# Reading substitutions in a minibinder against a Rho-binding antiterminator

The surface this binder covers on its target, the Rho-binding antiterminator from Cytophagales, is mostly the side of a helix. Tyrosines, an alanine and an isoleucine offer nonpolar surface among acidic side chains, and a nearby loop adds another isoleucine.

Target sequence: MKITKRTGPSLLKVEKPYKPISCSFYDYLEAYIIEGSSHKVIYKNEKGSVETIYVKLYDLKTTSGEEFLYLDNGTALRLDKLIGIDEILVDQFPKTC

Starting binder, 81 residues: SEEERKLLREFLMALLEAMRKSPKEVRRVIKEYRERLKEIGSESARELIELLEEVEKMPEEEAMEMGRVVLREIMRILRAQ

In silico complex, binder last:
């Protein structure tokens, strides 16, 4: 099936809907951005494999209901792909604020 | 001031670390940084110091929730720069 390209979100990928992360964990991300040091970021790449990098976090932005973490290596990481930062795992945080 | 901002960044990181450990650590960090903020005597930190004094009066089991309240206030101040 041929699928035409569109600006914004694409139906071509038929990916799982984005689920927001815990707002308690969001506080950690914002604090790390403000503090400005490098952190070990653990995430699931596009192939589904786990990667680990050491980068600074510089921004958080929401685009079309999806939340992205901007890293200083040029990566924009959708937050549902984030596994953890340093010793802190996303799954350790409750869904409620 | 630059000194105040550095202290607030230090407080932010210490508070995050304490919240990963225990309510006792959260209370210890809040007390330490309230005392250090008072030593600077900054007018801009007065409302934060008042918040910290109130949080220190609360039971230990409230410390994690109040830690998040304090965390957000520190970030608000730092962002206002």
């Amino acid at each position: 099936m041929k699928i035409t390209k569109r600006t914004g979100p694409s139906l071509l990928k038929v990916e799982k809907p984005y689920k927001p992360i815990s707002c308690s964990f969001y506080d950690y991300l914002e604090a790390y951005i403000i503090e400005g040091s490098s952190h070990k970021v653990i995430y699931k790449n596009e192939k589904g494999s786990v990667e680990t990098i050491y980068v600074k976090l510089y921004d958080l932005k929401t685009t079309s209901g999806e939340e992205f973490l901007y890293l200083d290596n040029g990566t924009a990481l959708r937050l549902d792909k984030l596994i953890g930062i340093d010793e802190i795992l996303v799954d350790q945080f409750p869904k409620t604020c | 001031s630059e000194e105040e901002r550095k202290l607030l960044r230090e407080f932010l990181m210490a508070l995050l670390e304490a919240m990963r450990k225990s309510p006792k650590e959260v209370r210890r960090v809040i007390k330490e940084y309230r005392e250090r903020l008072k030593e600077i005597g900054s007018e801009s930190a007065r409302e934060l110091i008042e918040l910290l004094e109130e949080v220190e009066k609360m039971p230990e089991e409230e410390a994690m929730e109040m830690g998040r309240v304090v965390l957000r206030e520190i970030m608000r101040i730092l962002r206002a720069q």

The binder meets this surface with helices 1 and 4. From helix 1, L12, M13, L16 and R20 cover target Y28, A31, Y32, I34, E35 and I88. From helix 4, L71, M75 and L78 lie along the target helix, while R72 and R79 form salt bridges with target D27 and E30.

All structures and binding effects here are computed, not measured. Each mutant is made from the best design so far, called the working design, and compared with it.

## M13Q/R20Q/L78M

What happens when helix 1 takes two glutamines and helix 4 a methionine?

Result: The mutant is predicted to bind worse. Binder Q13 keeps target E35 but loses A31 and Y32. Q20 trades packing against target Y28 for a hydrogen bond to Y32, and M78 still meets target I34. The binder also shifts, and no single substitution can be blamed.

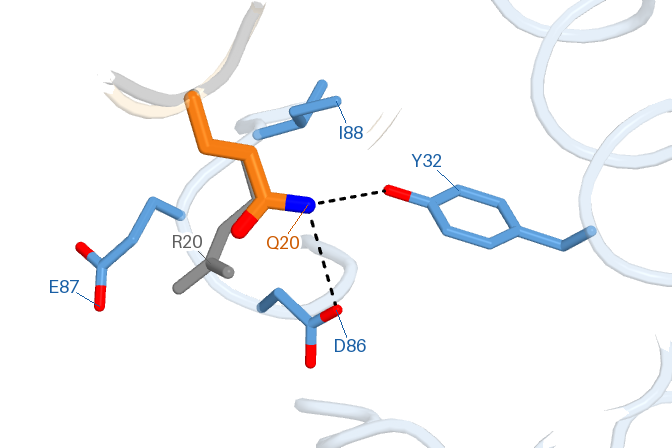
R20Q near target Y32, D86, E87 and I88, with the old binder laid onto the new pose (old side chain gray, new orange, target blue). In every panel, a dashed line is a polar contact in that particular model; the text follows the consensus of the predictions, so the two can differ.

## K6R

Does it matter which positive residue sits early in helix 1?

Result: Predicted binding is about the same. Neither side chain makes lasting contact with the target, which probably explains the indifference. K6 stays.

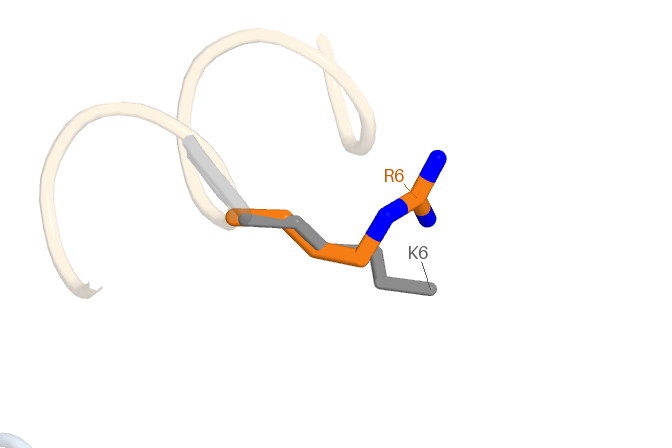
K6R, with no target residue close enough to draw.

## L16H

Can histidine replace a leucine in helix 1?

Result: This mutant is predicted to bind far worse. Binder L16 rests against target Y28 and A31 and has a backbone hydrogen bond to Y28. With H16, the binder cannot be placed reliably. A polar ring is likely a poor match for this nonpolar patch.

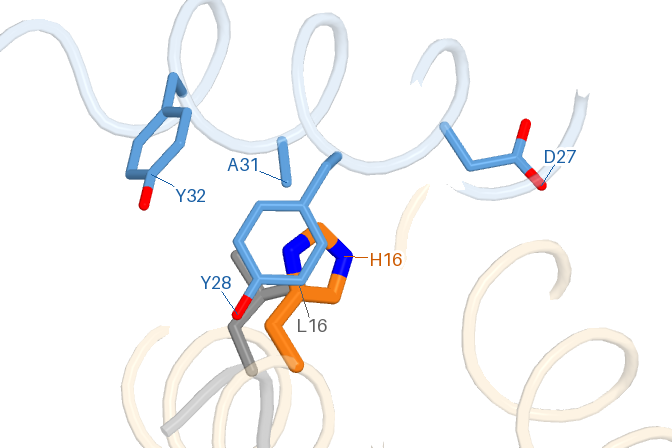
L16H with target D27, Y28, A31 and Y32.

## M19R/R20K/R68W

What about arginine and lysine in helix 1, together with tryptophan in helix 4?

Result: Far worse binding is predicted. Beforehand, binder M19 grazes target Y28, R20 lies against Y28 and I88, and R68 hydrogen-bonds to target S24 and touches C97. Afterward no dependable complex emerges, so the contacts cannot identify a cause.

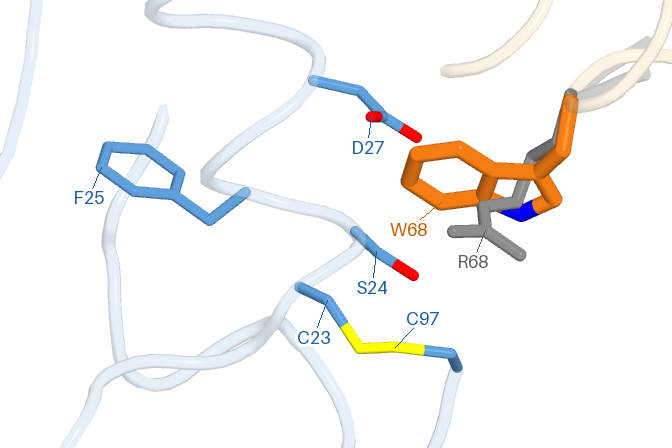
R68W near target C23, S24, F25, D27 and C97, with the mutant laid onto the earlier pose.

## L16F

How does a nonpolar ring fare at binder position 16?

Result: It too is predicted to bind far worse. Leucine's fit against target Y28 and A31 gives way to an uncertain placement. Since phenylalanine and histidine both suffer, the rigid shape of a ring may matter more than polarity.

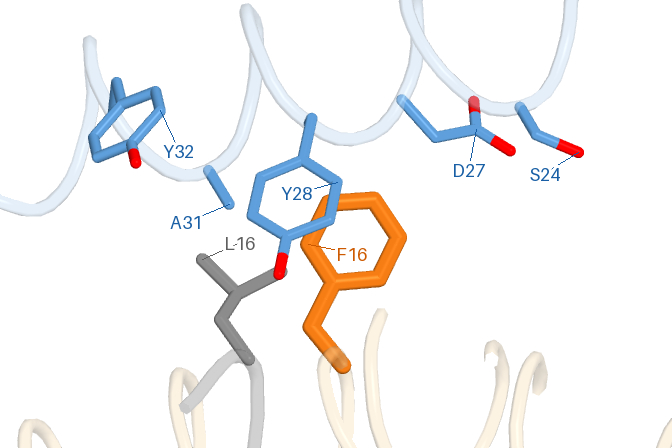
L16F with target S24, D27, Y28, A31 and Y32.

## L12T

Can a smaller, more polar residue serve one turn earlier in helix 1?

Result: With threonine, the design is predicted to bind far worse. Binder L12 covers target A31 and I34, whereas the mutant finds no convincing position. Threonine has less nonpolar reach and favors helices less, and either could contribute.

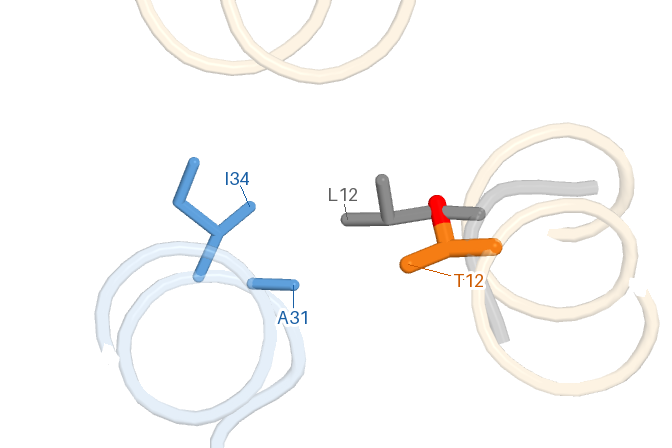
L12T with target A31 and I34.

## M13K

What does a positive charge do at position 13 of helix 1?

Result: The mutant is predicted to bind worse. Binder M13 spans target A31, Y32 and E35. Lysine could in principle pair with E35, but no reliable arrangement appears, suggesting that methionine's nonpolar packing is worth more.

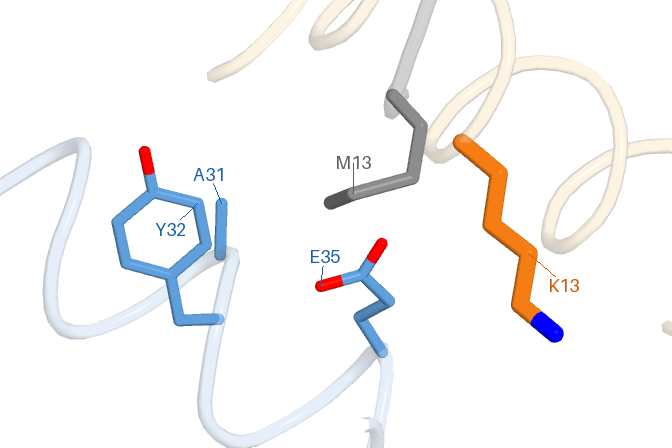
M13K with target A31, Y32 and E35.

## M13Q

Does uncharged glutamine behave differently there?

Result: Again, predicted binding is worse. Methionine's contacts with target A31, Y32 and E35 have no well-defined replacement. Glutamine is similar in length, so polarity is the likely trouble. The starting binder remains the working design.

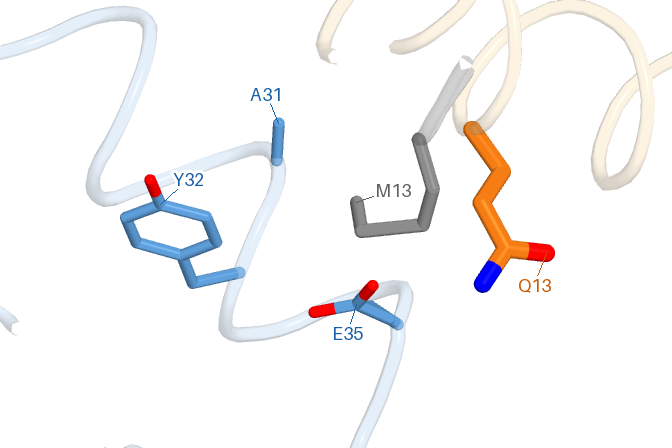
M13Q with target A31, Y32 and E35.

## R72M

What follows from removing a positive charge in helix 4?

Result: Predicted binding is essentially unchanged. The salt bridge from binder R72 to target D27 becomes a faint touch, and L71 leaves D27 as the binder shifts. That bridge appears dispensable, perhaps because water competes for the charges. The substitution is not kept.

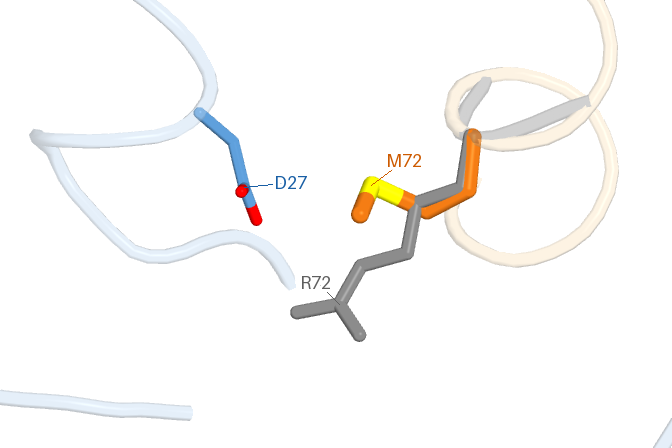
R72M beside target D27, with the old binder laid onto the new pose.

## R20V

How does a short, branched side chain compare with arginine in helix 1?

Result: The mutant is predicted to bind better and becomes the working design. Binder V20 keeps target Y28 and I88 and adds F93, while a shift brings binder M19 against Y28. A compact nonpolar group plausibly suits this hydrophobic cluster better than a long, charged one.

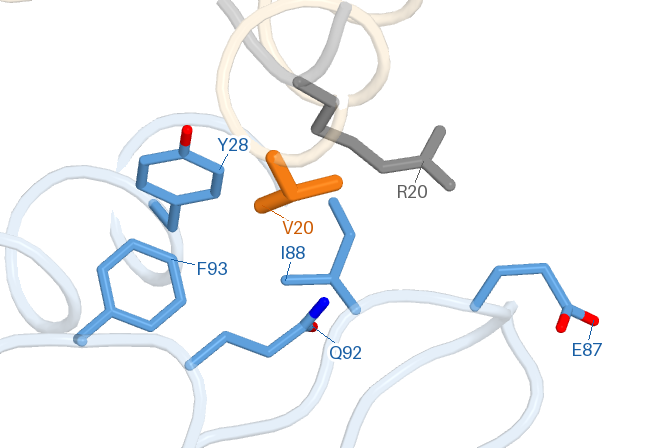
R20V with target Y28, E87, I88, Q92 and F93.

## L71F

What happens when a leucine in helix 4 becomes aromatic?

Result: Better binding is predicted, and L71F is carried forward. Binder L71 only brushes target D27 and A31, whereas F71 settles against Y28 and A31, apparently filling space that leucine cannot. Helix 1 readjusts too: L16 exchanges target A31 for F93, and M19 and V20 ease away from Y28.

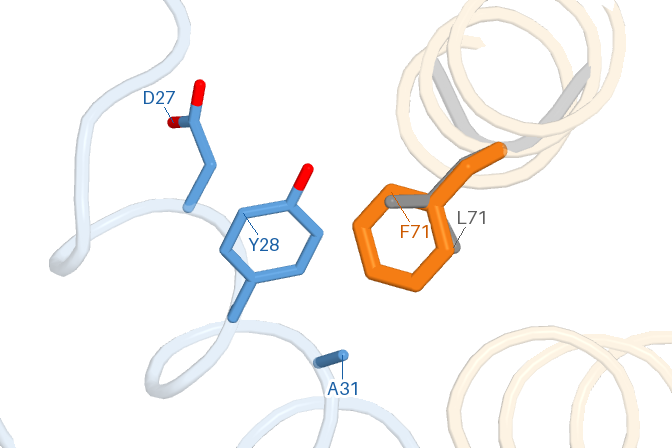
L71F near target D27, Y28 and A31, with the old binder laid onto the new pose.

## R9K/L16M/M19Q

What comes of placing lysine, methionine and glutamine along helix 1?

Result: Together they are predicted to bind better, and all three enter the working design. Binder K9 lies against target E35 as arginine does, but adds a hydrogen bond to its backbone. Flexible M16 keeps target Y28, Y32 and I88, gaining A31 and losing F93. Q19, like M19, hardly reaches Y28. This mutant alone cannot divide the credit.

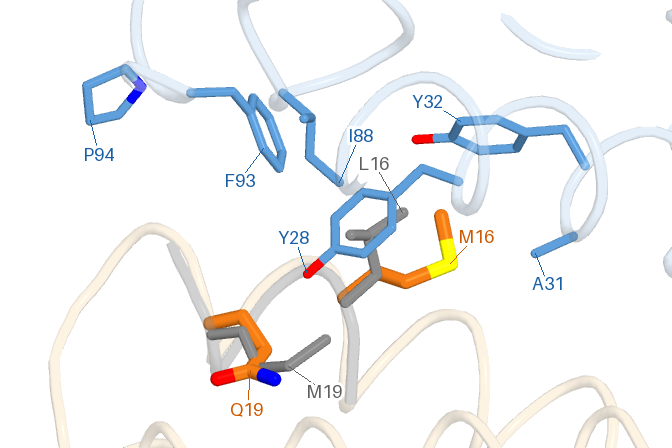
L16M and M19Q with target Y28, A31, Y32, I88, F93 and P94.

## F71Y

What does a hydroxyl on the helix 4 ring change?

Result: The mutant is predicted to bind far worse. Binder Y71 retains the packing against target D27, Y28 and A31 and adds hydrogen bonds to the backbone of D27 and Y28. These contacts do not explain the loss. One possibility is that stripping water from the hydroxyl costs more than the new bonds repay.

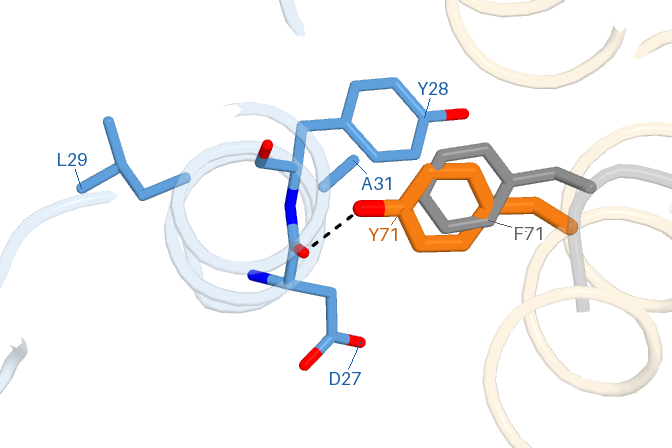
F71Y with target D27, Y28, L29 and A31.

## Q19I/V20I/R68A

How do two isoleucines in helix 1 and an alanine in helix 4 fare?

Result: The design is predicted to bind about as well as before. Binder I19 reaches target I21, and I20 keeps valine's partners, target I88, Q92 and F93. A68 skims target S22 and C23, where R68 has no stable contact. In the shifted complex, binder M16 loses I88, so gains and losses may cancel. None of the three is kept.

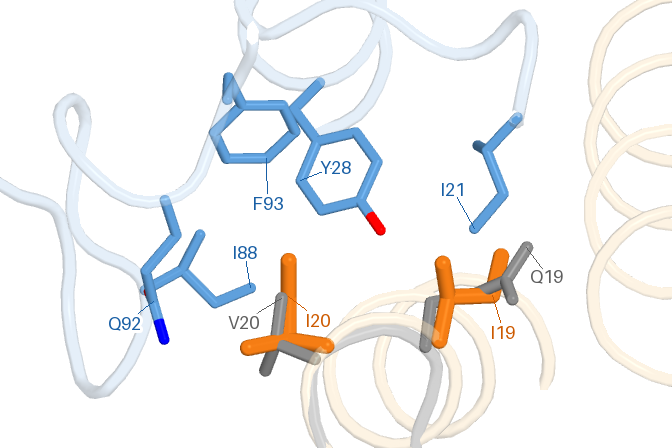
V20I and Q19I near target I21, Y28, I88, Q92 and F93, with the old binder laid onto the new pose.

## K9R/M16L/F71L

What if these positions in helices 1 and 4 return to their starting residues?

Result: Worse binding is predicted. Binder R9 lacks the hydrogen bond to the backbone of target E35. L16 gives up target A31 and I88 for F93, and L71 holds only Y28. A regained salt bridge between binder R72 and target D27 does not appear to compensate.

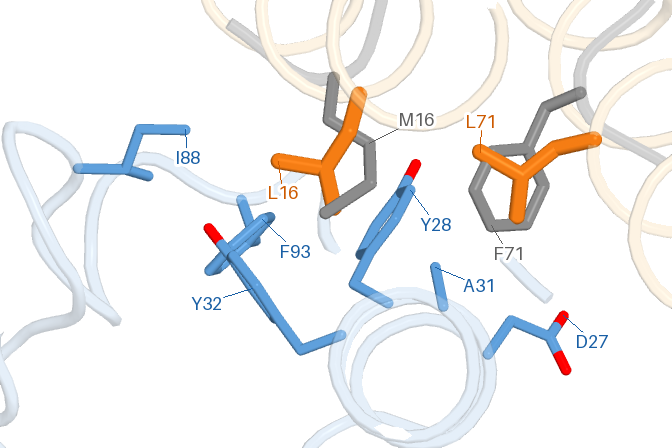
M16L and F71L with target D27, Y28, A31, Y32, I88 and F93.

## E17W/V20A/M75Q

What about tryptophan and alanine in helix 1, with glutamine in helix 4?

Result: This combination is predicted to bind far worse. Binder W17 gains packing against target E87 and I88, but A20 loses valine's hold on I88, Q92 and F93. Q75 hydrogen-bonds to the backbone of target A31 and loses E30. Reduced nonpolar contact at 20 and added polarity at 75 are plausible causes, though neither is isolated.

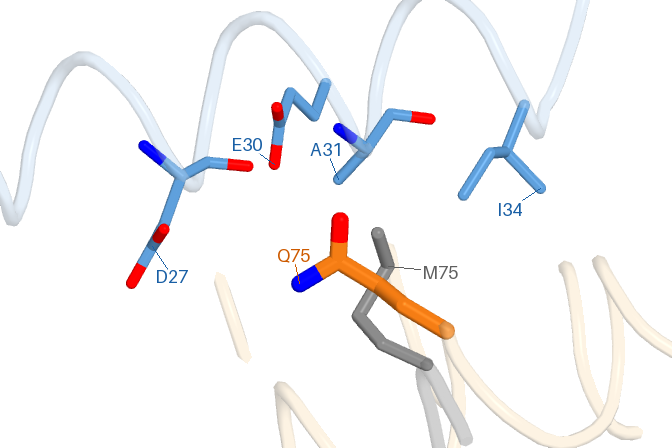
M75Q with target D27, E30, A31 and I34.

## L78P

Can proline sit near the end of helix 4?

Result: The proline mutant is predicted to bind far worse. Binder L78 leans on target I34, but with P78 the complex becomes uncertain. Proline lacks the backbone hydrogen that a helix needs for bonding, so it may distort this segment as well as remove packing.

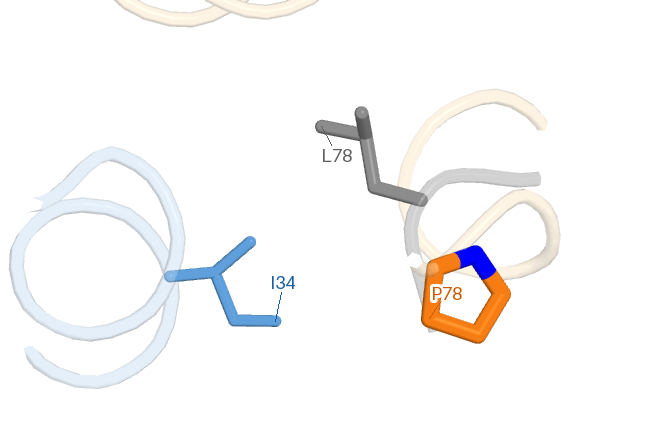
L78P beside target I34, with the mutant laid onto the earlier pose.

## R79E

What does reversing the charge of the next residue do?

Result: Predicted binding holds roughly level. Binder E79 loses arginine's salt bridge to target E30 but still rests on I34, suggesting that this charge pair also contributes little. The working design keeps R79.

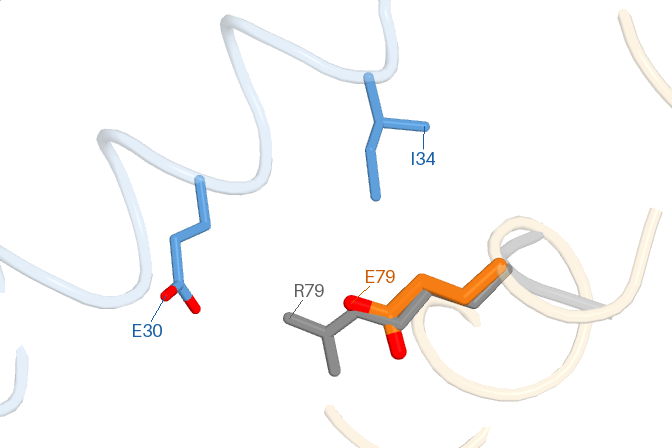
R79E with target E30 and I34.

## K9R

Are lysine and arginine interchangeable at position 9 of helix 1?

Result: Arginine is predicted to bind worse, so K9 stays. Both lie against target E35, but only lysine hydrogen-bonds to its backbone. This mutant isolates the position, and suggests that the geometry of the charged tip matters beyond its charge.

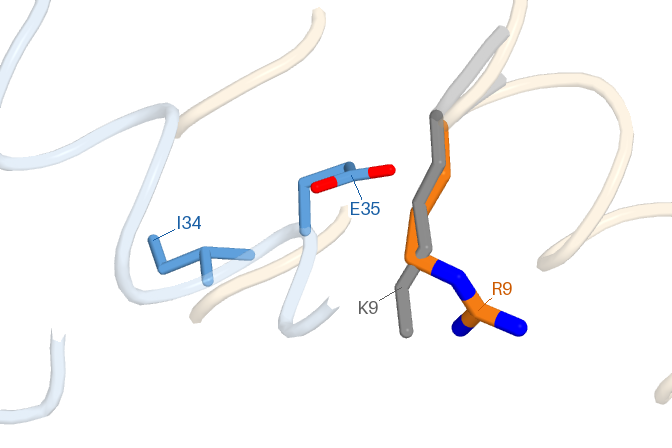
K9R with target I34 and E35.

## The final design and what this target wants

The best design overall carries R9K/L16M/M19Q/R20V/L71F. It is predicted to bind far better than the start, with a confidently modelled interface.

Final sequence: SEEERKLLKEFLMALMEAQVKSPKEVRRVIKEYRERLKEIGSESARELIELLEEVEKMPEEEAMEMGRVVFREIMRILRAQ

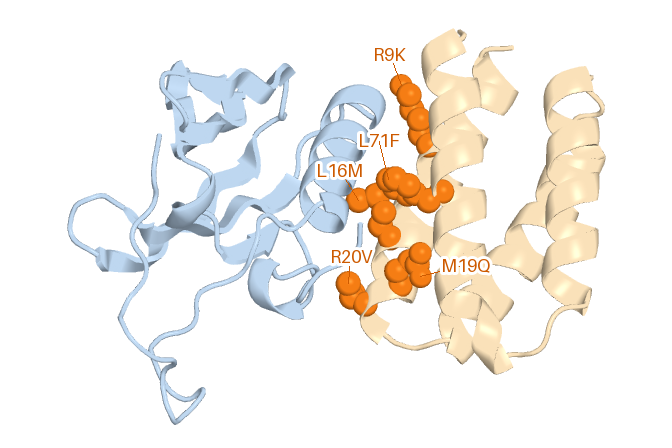
The final complex, with the target pale blue, the binder pale orange and side chains that differ from the start as orange spheres.

The predictions favor a fitted nonpolar face over target Y28, A31, Y32 and I34, supplied by binder L12, M13, M16, F71, M75 and L78. Shape matters within it: position 16 accepts methionine or leucine, while position 71 does best with phenylalanine. At one edge, a branched nonpolar residue such as valine at binder position 20 meets target I88, Q92 and F93. At another, lysine at position 9 reaches the backbone of target E35.

The predictions disfavor polar replacements at binder positions 12 and 13, rings at 16, a hydroxyl on the ring at 71 and proline at 78. The salt bridges from positions 72 and 79 each appear expendable, and extra hydrogen bonds do not ensure better predicted binding. Close nonpolar packing is the feature to preserve first.